Engineer: The target is an ArsR family transcriptional regulator from unclassified Betaproteobacteria: MSFTSTQSSDAAAQLAGWSAHEIESTAALLAALAHPLRLTIVRLLADGERSASDICKATWSSQPNISRHLGVLQNRKVILARKEASRIFYSLRDPKLRTLVAQD

The starting design is a 93-residue minibinder: SEEEIEELIERIIQDFAQMIREVQLKREAGAFENKEDLEEDFEKEYKKLKKKVKKEMKELGLSREQTEAIDELMEKFFKAMLEELLEEFEEDE

The predicted pose of the binder on its target:
Amino acid sequence: MSFTSTQSSDAAAQLAGWSAHEIESTAALLAALAHPLRLTIVRLLADGERSASDICKATWSSQPNISRHLGVLQNRKVILARKEASRIFYSLRDPKLRTLVAQD
Amino acid sequence: SEEEIEELIERIIQDFAQMIREVQLKREAGAFENKEDLEEDFEKEYKKLKKKVKKEMKELGLSREQTEAIDELMEKFFKAMLEELLEEFEEDE
């Protein structure tokens, strides 16, 4: 049986700039990109911010489905939401994500 | 140096993202009959990445502790991505 160790592995101490929290957050981010619809959403946002309605149109997907995936991306700190008047716009949290999702 | 290690980790992250893109292309092309086929392919690609990174760490002269830290980081990334890939495969069945 595998344990989630609370032992200090010292990964954060040995990799300057990388805390244990940042390693776990990056793992969650990469996992979020493992879903094809979420990868598509992030690629759209790499070109500029979009409303949920714009994303639904571009992906031919329902609003409840898109809202669920936007929630995952937001919870995993991949995207940000910005409210302007009565609308919500989504964008990439980190510009460096553009290179992670760029097509070859 | 710290800059070299940061650059290595960024390359590792990019390589994992590439592995995701490639496995999804193979899946769309119908390469996997079941989730076990997908898991086997992703594990094979991960082993290739581990060999590449081990060579890079040796060329950089990383300590044992630094090598172990990068190995642990890669394992966390791999497991998280594999779990999502396998769960997503089941949803499409």
């Amino acid at each position: 049986m595998s344990f989630t160790s609370t032992q200090s592995s010292d990964a954060a101490a040995q990799l300057a700039g990388w805390s244990a929290h940042e390693i776990e957050s990056t793992a969650a981010l990469l996992a979020a990109l493992a879903h094809p619809l979420r990868l598509t959403i992030v690629r759209l946002l790499a070109d500029g911010e979009r409303s949920a309605s714009d994303i639904c149109k571009a992906t031919w997907s329902s609003q409840p489905n898109i809202s669920r995936h936007l929630g995952v991306l937001q919870n995993r700190k991949v995207i940000l939401a910005r409210k302007e008047a009565s609308r919500i716009f989504y964008s990439l949290r980190d510009p460096k994500l553009r290179t992670l999702v760029a097509q070859d | 140096s710290e800059e070299e290690i940061e650059e290595l980790i960024e390359r590792i992250i990019q390589d994992f993202a590439q592995m995701i893109r490639e496995v999804q292309l193979k899946r769309e092309a119908g390469a996997f009959e079941n989730k076990e086929d997908l898991e086997e392919d992703f594990e094979k690609e991960y082993k290739k990445l581990k060999k590449k990174v081990k060579k890079e760490m040796k060329e950089l002269g990383l300590s044992r502790e630094q090598t172990e830290a990068i190995d642990e980081l890669m394992e966390k990334f791999f497991k998280a991505m594999l779990e999502e890939l396998l769960e997503e495969f089941e949803e499409d069945e």

Where do they meet?

Analyst: The binder's helices 1 and 3 lie against a largely hydrophobic stretch of the target, from around Leu15 to Pro36, plus Leu100, with Arg38 and Arg43 at its edge. Nothing here is measured: every structure and every effect on binding is a model's prediction.

Engineer: Call the best design so far the parent. Verdict on Q66N?

Analyst: Detrimental, by prediction. The binder's Gln66, in helix 3, only grazes the target's Gln14 and Leu15, and the shorter Asn has no steady contact. The binder's Ile9 also loses Leu15, which may matter, though contacts form elsewhere.

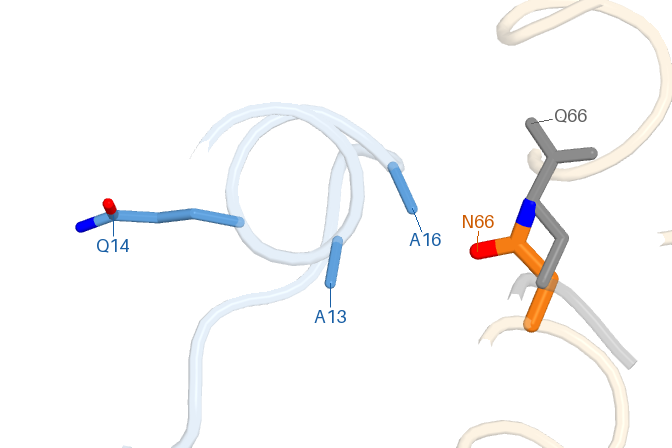
Q66N near the target's Ala13, Gln14 and Ala16, with the old side chain gray, the new one orange and target residues blue. Only one of the repeated predictions is pictured each time, with dashes for its possible hydrogen bonds; the text follows the consensus of the predictions, so the two can differ.

Engineer: Is I13L/M81H something I'd regret ordering?

Analyst: Probably; predicted binding is far worse, with no reliable pose. In the parent, Ile13 in helix 1 rests on the target's Trp18, Thr26 and Leu100, and Met81 in helix 3 on Leu30. Reshaping one hydrophobic contact and making another polar could each do harm.

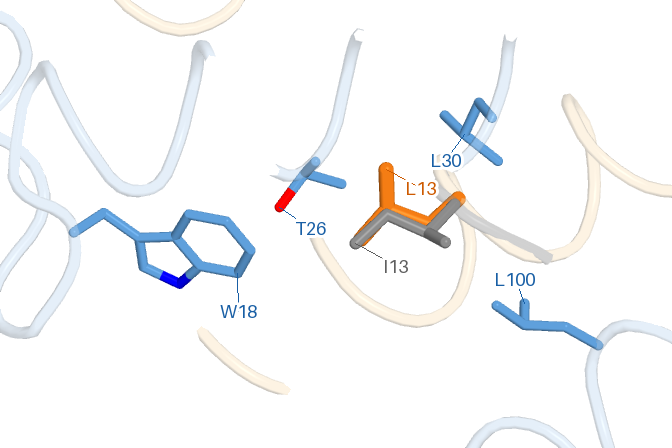
I13L laid onto the parent's pose, by the target's Trp18, Thr26, Leu30 and Leu100.

Engineer: Is A69M favourable or unfavourable?

Analyst: Strongly unfavourable in the model. Ala69, in helix 3, sits against the target's Ala11 and Leu15. Met keeps Leu15 but trades Ala11 for Ala12. I infer that this spot suits a small side chain, though the contacts hardly explain so large a drop.

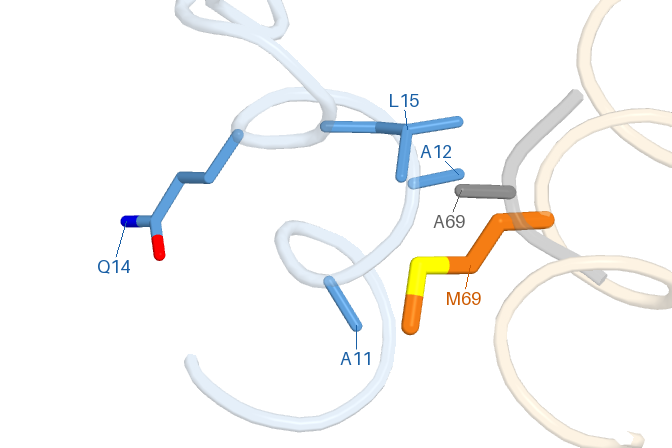
A69M beside the target's Ala11, Ala12, Gln14 and Leu15.

Engineer: Does Q24I tend to improve or spoil binding?

Analyst: It's predicted to improve it, and this design becomes the parent. Gln24, in helix 1, hydrogen-bonds to the backbone of the target's Ala34 and touches Pro36. Ile gives up that bond but packs against Ala34, His35, Pro36 and Leu39, while the binder's Ile20 picks up Leu30. Hydrophobic packing seems worth more here than the bond.

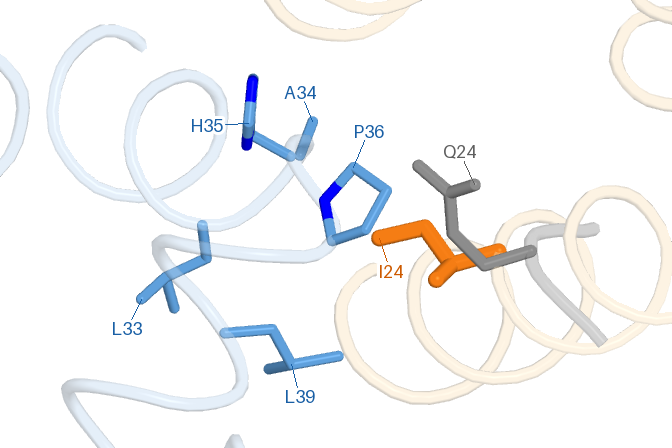
Q24I among the target's Leu33, Ala34, His35, Pro36 and Leu39.

Engineer: Your verdict on L62A/E84D?

Analyst: Detrimental, as modelled. Position 62, in a binder loop, has no lasting target contact either way. In helix 3, Asp84 keeps Glu84's contact with the target's Ala31 and its salt bridges to Arg38 and Arg76, but loses Ala34. That loss could be responsible, or Leu62 might support the binder's own fold.

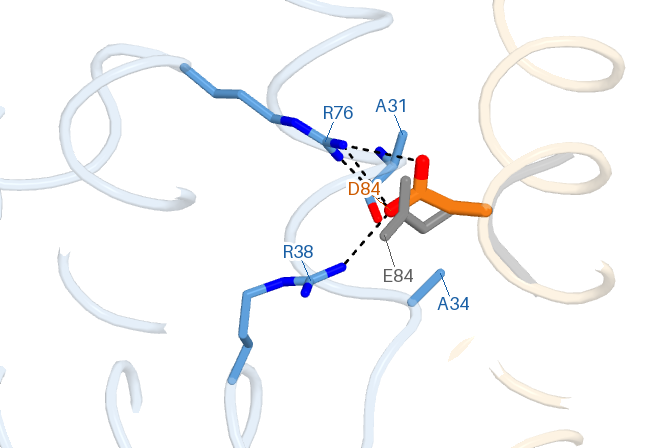
E84D with the target's Ala31, Ala34, Arg38 and Arg76.

Engineer: Would I regret ordering Q14Y?

Analyst: Probably; computed binding gets worse. The binder's Gln14, in helix 1, hydrogen-bonds to the target's Thr99, whereas Tyr leans on Leu100. The binder's Arg21 also loses its hold on Leu100 and Val101, and Ile24 loses Leu39, so the large ring may unsettle its neighbours.

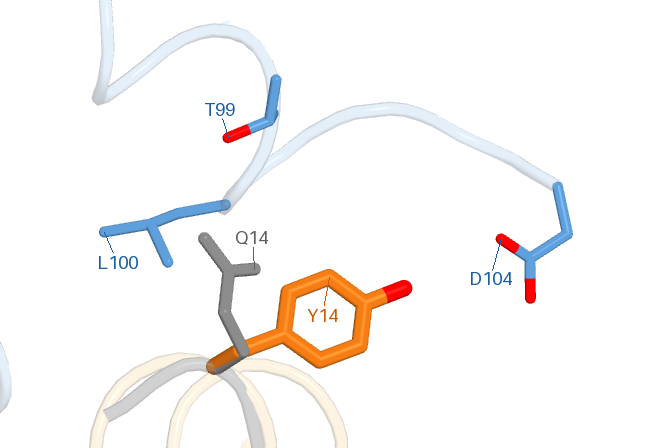
Q14Y near the target's Thr99, Leu100 and Asp104.

Engineer: State whether F77Q is favourable or unfavourable.

Analyst: Very unfavourable by prediction, and the complex can't be placed with confidence. Phe77, in helix 3, covers the target's Ile23, Thr26, Ala27 and Leu30. A smaller, polar Gln presumably can't replace the ring on that greasy surface.

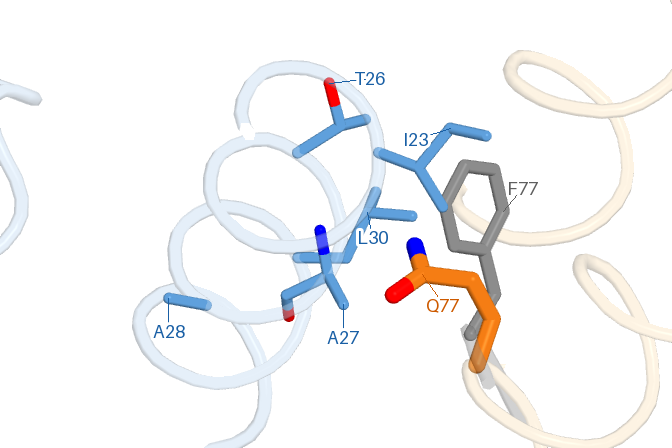
F77Q laid onto the parent's pose, facing the target's Ile23, Thr26, Ala27 and Leu30.

Engineer: Does M81I/E84D improve binding or spoil it?

Analyst: The model says it improves it, so both swaps join the parent. Ile81 packs on the target's Leu30 as Met did, and Asp84 again keeps both salt bridges while losing Ala34. The binder's Ile20 gains Leu33, and Glu28 gains Pro36. E84D has now appeared in a worse design and a better one, which hints at Ile81, but neither swap is tested alone.

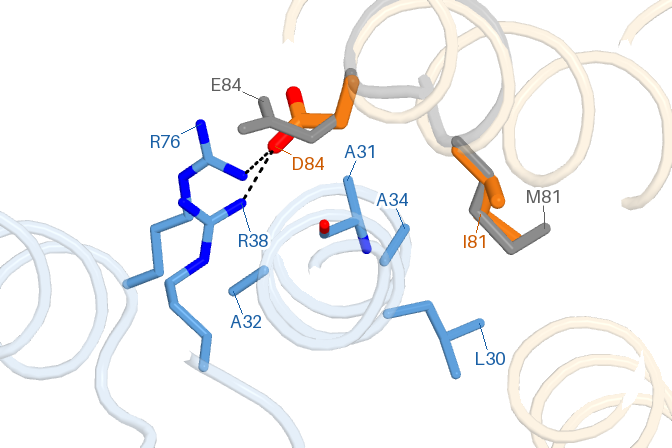
M81I/E84D against the target's Leu30, Ala31, Ala34, Arg38 and Arg76.

Engineer: Verdict on F77R?

Analyst: Severely detrimental in the prediction, with no trustworthy pose. Arg is long, but it brings a charge to where Phe77 meets the target's Ile23 and Leu30. Together with the Gln result, that suggests this position needs nonpolar bulk.

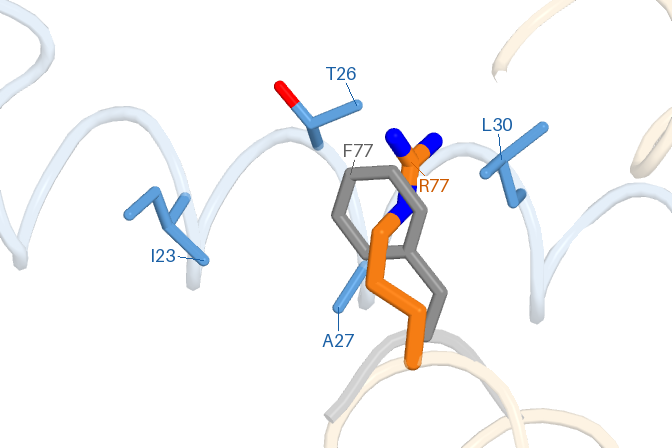
F77R laid onto the parent's pose, by the target's Ile23, Thr26, Ala27 and Leu30.

Engineer: Is R21H/E28D an order I'd regret?

Analyst: Probably; expected binding falls sharply. Both sit in helix 1. Arg21 lies near the like charge of the target's Arg43, yet it hydrogen-bonds to the backbone of Leu100 and Ala102 and packs on Val101. His loses these, only brushing Leu39 and Arg43, and Asp28 scarcely reaches the Pro36 that Glu touched. I suspect the lost bonds, but the swaps can't be separated.

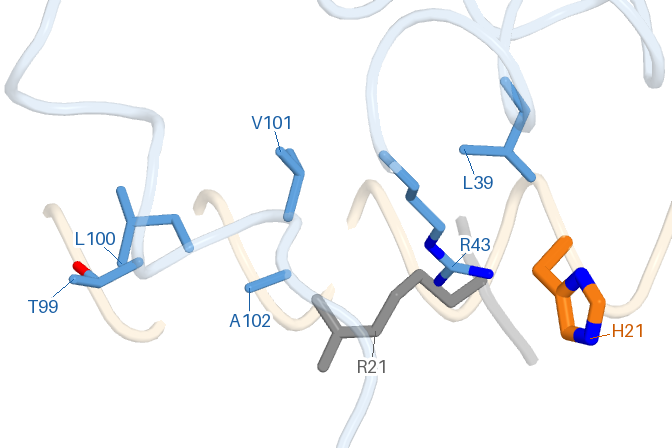
R21H near the target's Leu39, Arg43, Leu100, Val101 and Ala102.

Engineer: Favourable or unfavourable: I24L?

Analyst: Neither; the prediction looks neutral, and the parent keeps Ile. Leu holds the target's Ala34, His35 and Pro36 but not Leu39. The binder's Ile20 and Glu28 also let go of Leu33 and Pro36, so none of those lost contacts seems essential.

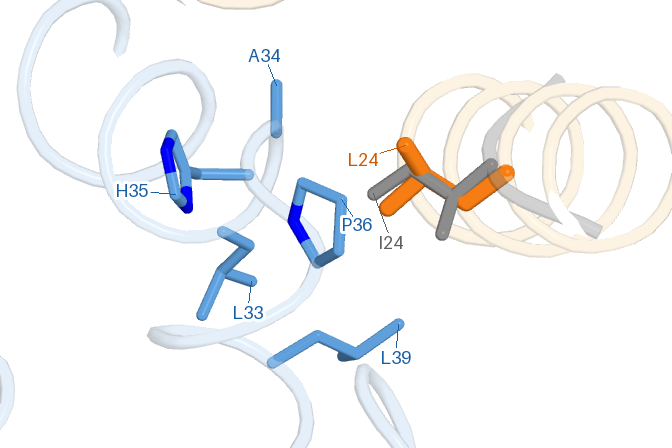
I24L among the target's Leu33, Ala34, His35, Pro36 and Leu39.

Engineer: Does E6V tend to help or hurt?

Analyst: It seems to do neither in the model, so Glu stays. Glu6, early in helix 1, hydrogen-bonds to the target's Trp18, while Val just skims Ala16. A bond at the rim, competing with water, may be worth little.

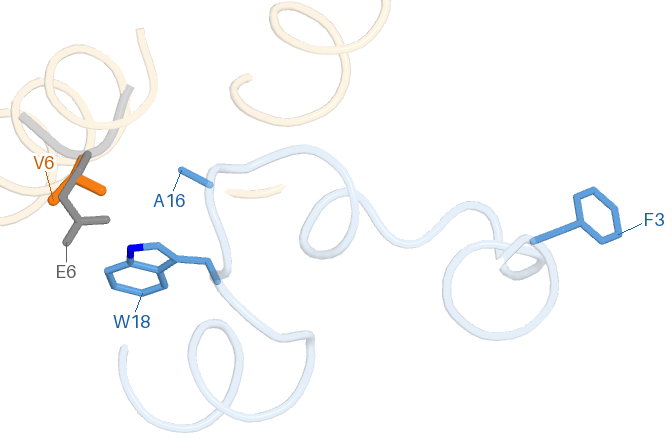
E6V near the target's Phe3, Ala16 and Trp18.

Engineer: What's the verdict on Q14H?

Analyst: Neutral, as computed, and it isn't carried forward. His replaces the hydrogen bond to the target's Thr99 with packing on Thr99 and Leu100. The bond therefore looks dispensable. Unlike Tyr, the smaller ring leaves the contacts of the binder's Arg21 intact, which may explain the difference.

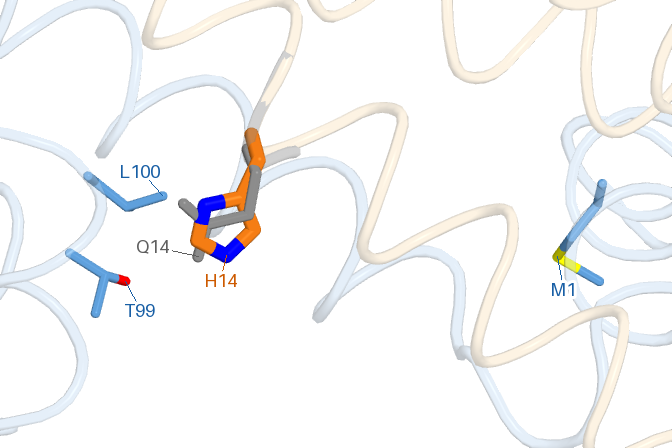
Q14H with the target's Met1, Thr99 and Leu100.

Engineer: Would I be sorry to have ordered D84Y?

Analyst: Probably; predicted binding is much worse, and the pose becomes uncertain. Asp84 touches the target's Ala31 and pairs with Arg38 and Arg76. Tyr adds bulk and removes the negative charge that both Asp and Glu offer those arginines, and either change could be costly.

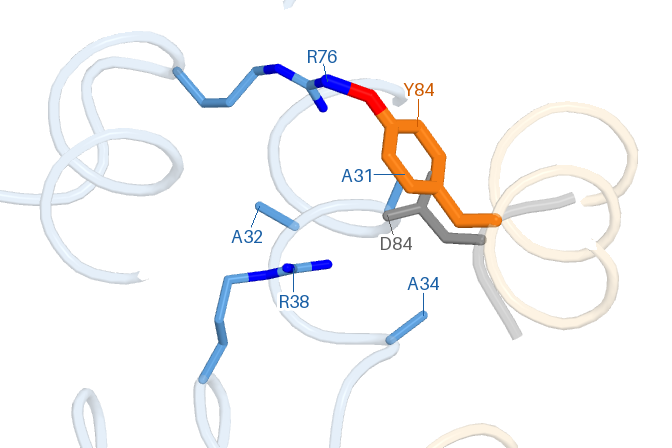
D84Y by the target's Ala31, Ala34, Arg38 and Arg76.

Engineer: Is I24M favourable or unfavourable?

Analyst: Unfavourable, by prediction. Met touches the same target residues as Ile: Ala34, His35, Pro36 and Leu39. The binder's Glu28 loses Pro36, but that also happens harmlessly with Leu, so the contacts don't explain it. Perhaps a flexible, unbranched chain pays more to settle there.

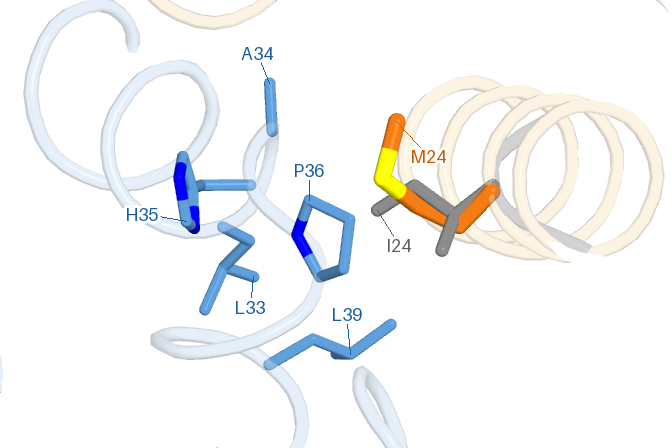
I24M among the target's Leu33, Ala34, His35, Pro36 and Leu39.

Engineer: Does A17V/E68K tend to improve or spoil binding?

Analyst: It's expected to spoil it. Ala17, in helix 1, packs on the target's Leu100, while Val only brushes Leu30, Leu33 and Leu100. The binder's Arg21 loses Val101 and Ile24 loses Leu39, so Val may wedge the helix outward. Position 68, in helix 3, makes no steady contact, but its charge reversal could contribute.

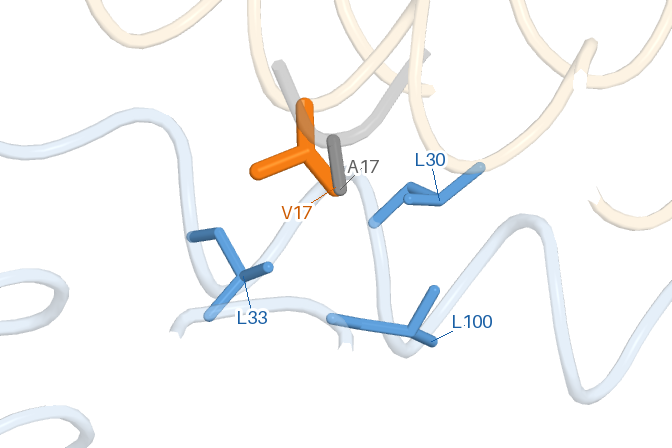
A17V facing the target's Leu30, Leu33 and Leu100.

Engineer: Verdict on I13F?

Analyst: Strongly detrimental, as modelled. Phe keeps the target's Thr26 and Leu100 and reaches Leu29 and Leu30, but abandons Trp18. The binder's Arg21 loses Val101 and its bond to Ala102, and Ile24 loses Leu39. The ring appears to gain local contacts at the expense of how helix 1 sits.

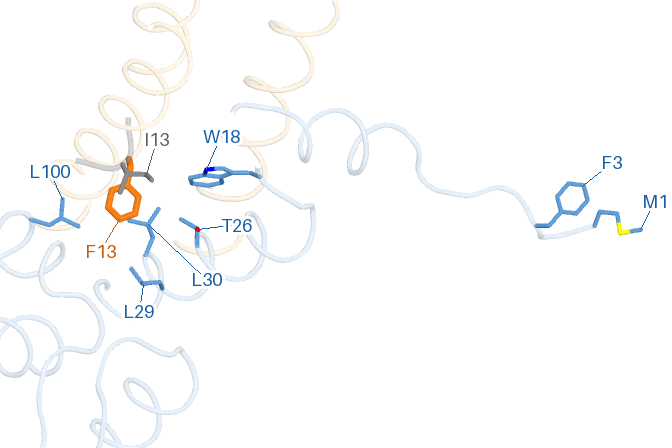
I13F amid the target's Trp18, Thr26, Leu29, Leu30 and Leu100.

Engineer: Would I regret ordering I13L/K76L?

Analyst: Probably; computed binding is far worse. Leu13 keeps Ile's contacts with the target's Trp18, Thr26 and Leu100. In helix 3, Lys76 rests on Ile23, whereas Leu only grazes Ile23 and Ala27. The binder's Phe77 loses Ile23 too, and Arg21 loses Val101 and Ala102. Both designs with I13L fare badly, but each has another swap, so the blame is unsettled.

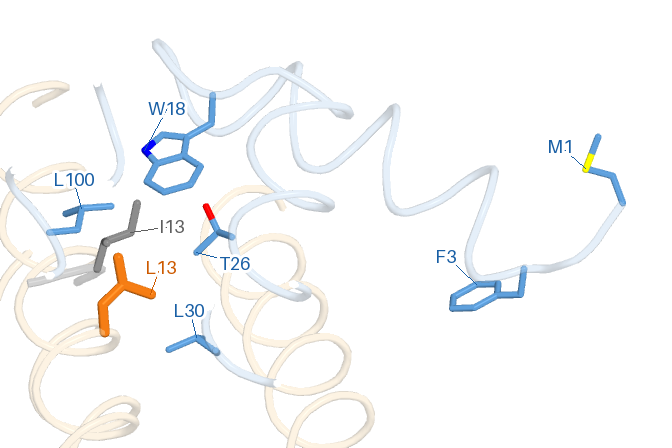
I13L with the target's Trp18, Thr26, Leu30 and Leu100.

Engineer: Which design comes out best overall?

Analyst: The one carrying Q24I/M81I/E84D: SEEEIEELIERIIQDFAQMIREVILKREAGAFENKEDLEEDFEKEYKKLKKKVKKEMKELGLSREQTEAIDELMEKFFKAILEDLLEEFEEDE

It's predicted to bind far better than the start, with a confidently modelled interface.

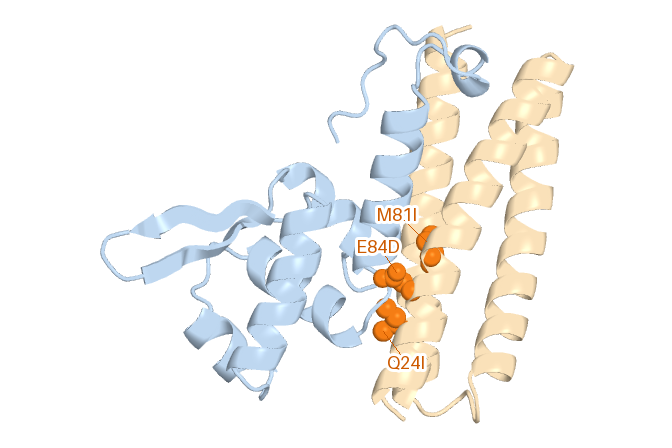
The final complex, target pale blue and binder pale orange, with side chains that differ from the start as orange spheres.

Engineer: So what does this target want from a binder?

Analyst: The predictions favour a closely fitted hydrophobic core. That means binder Phe77 over the target's Ile23, Thr26, Ala27 and Leu30, Ile13 between Trp18 and Leu100, and a branched Ile or Leu at 24 against Ala34 to Pro36. Around the core, they favour an acid at binder position 84 for the target's Arg38 and Arg76, and a small Ala at 69. On evidence from paired swaps only, they also favour Ile81 on the target's Leu30, Ala17 on Leu100, and Arg21 reaching the backbone of Leu100 and Ala102.

Binder position 6 tolerates Val and 14 tolerates His. Avoid polar or charged residues at 77, Met at 24, Asn at 66, and extra bulk such as Phe13, Tyr14, Met69 or Tyr84.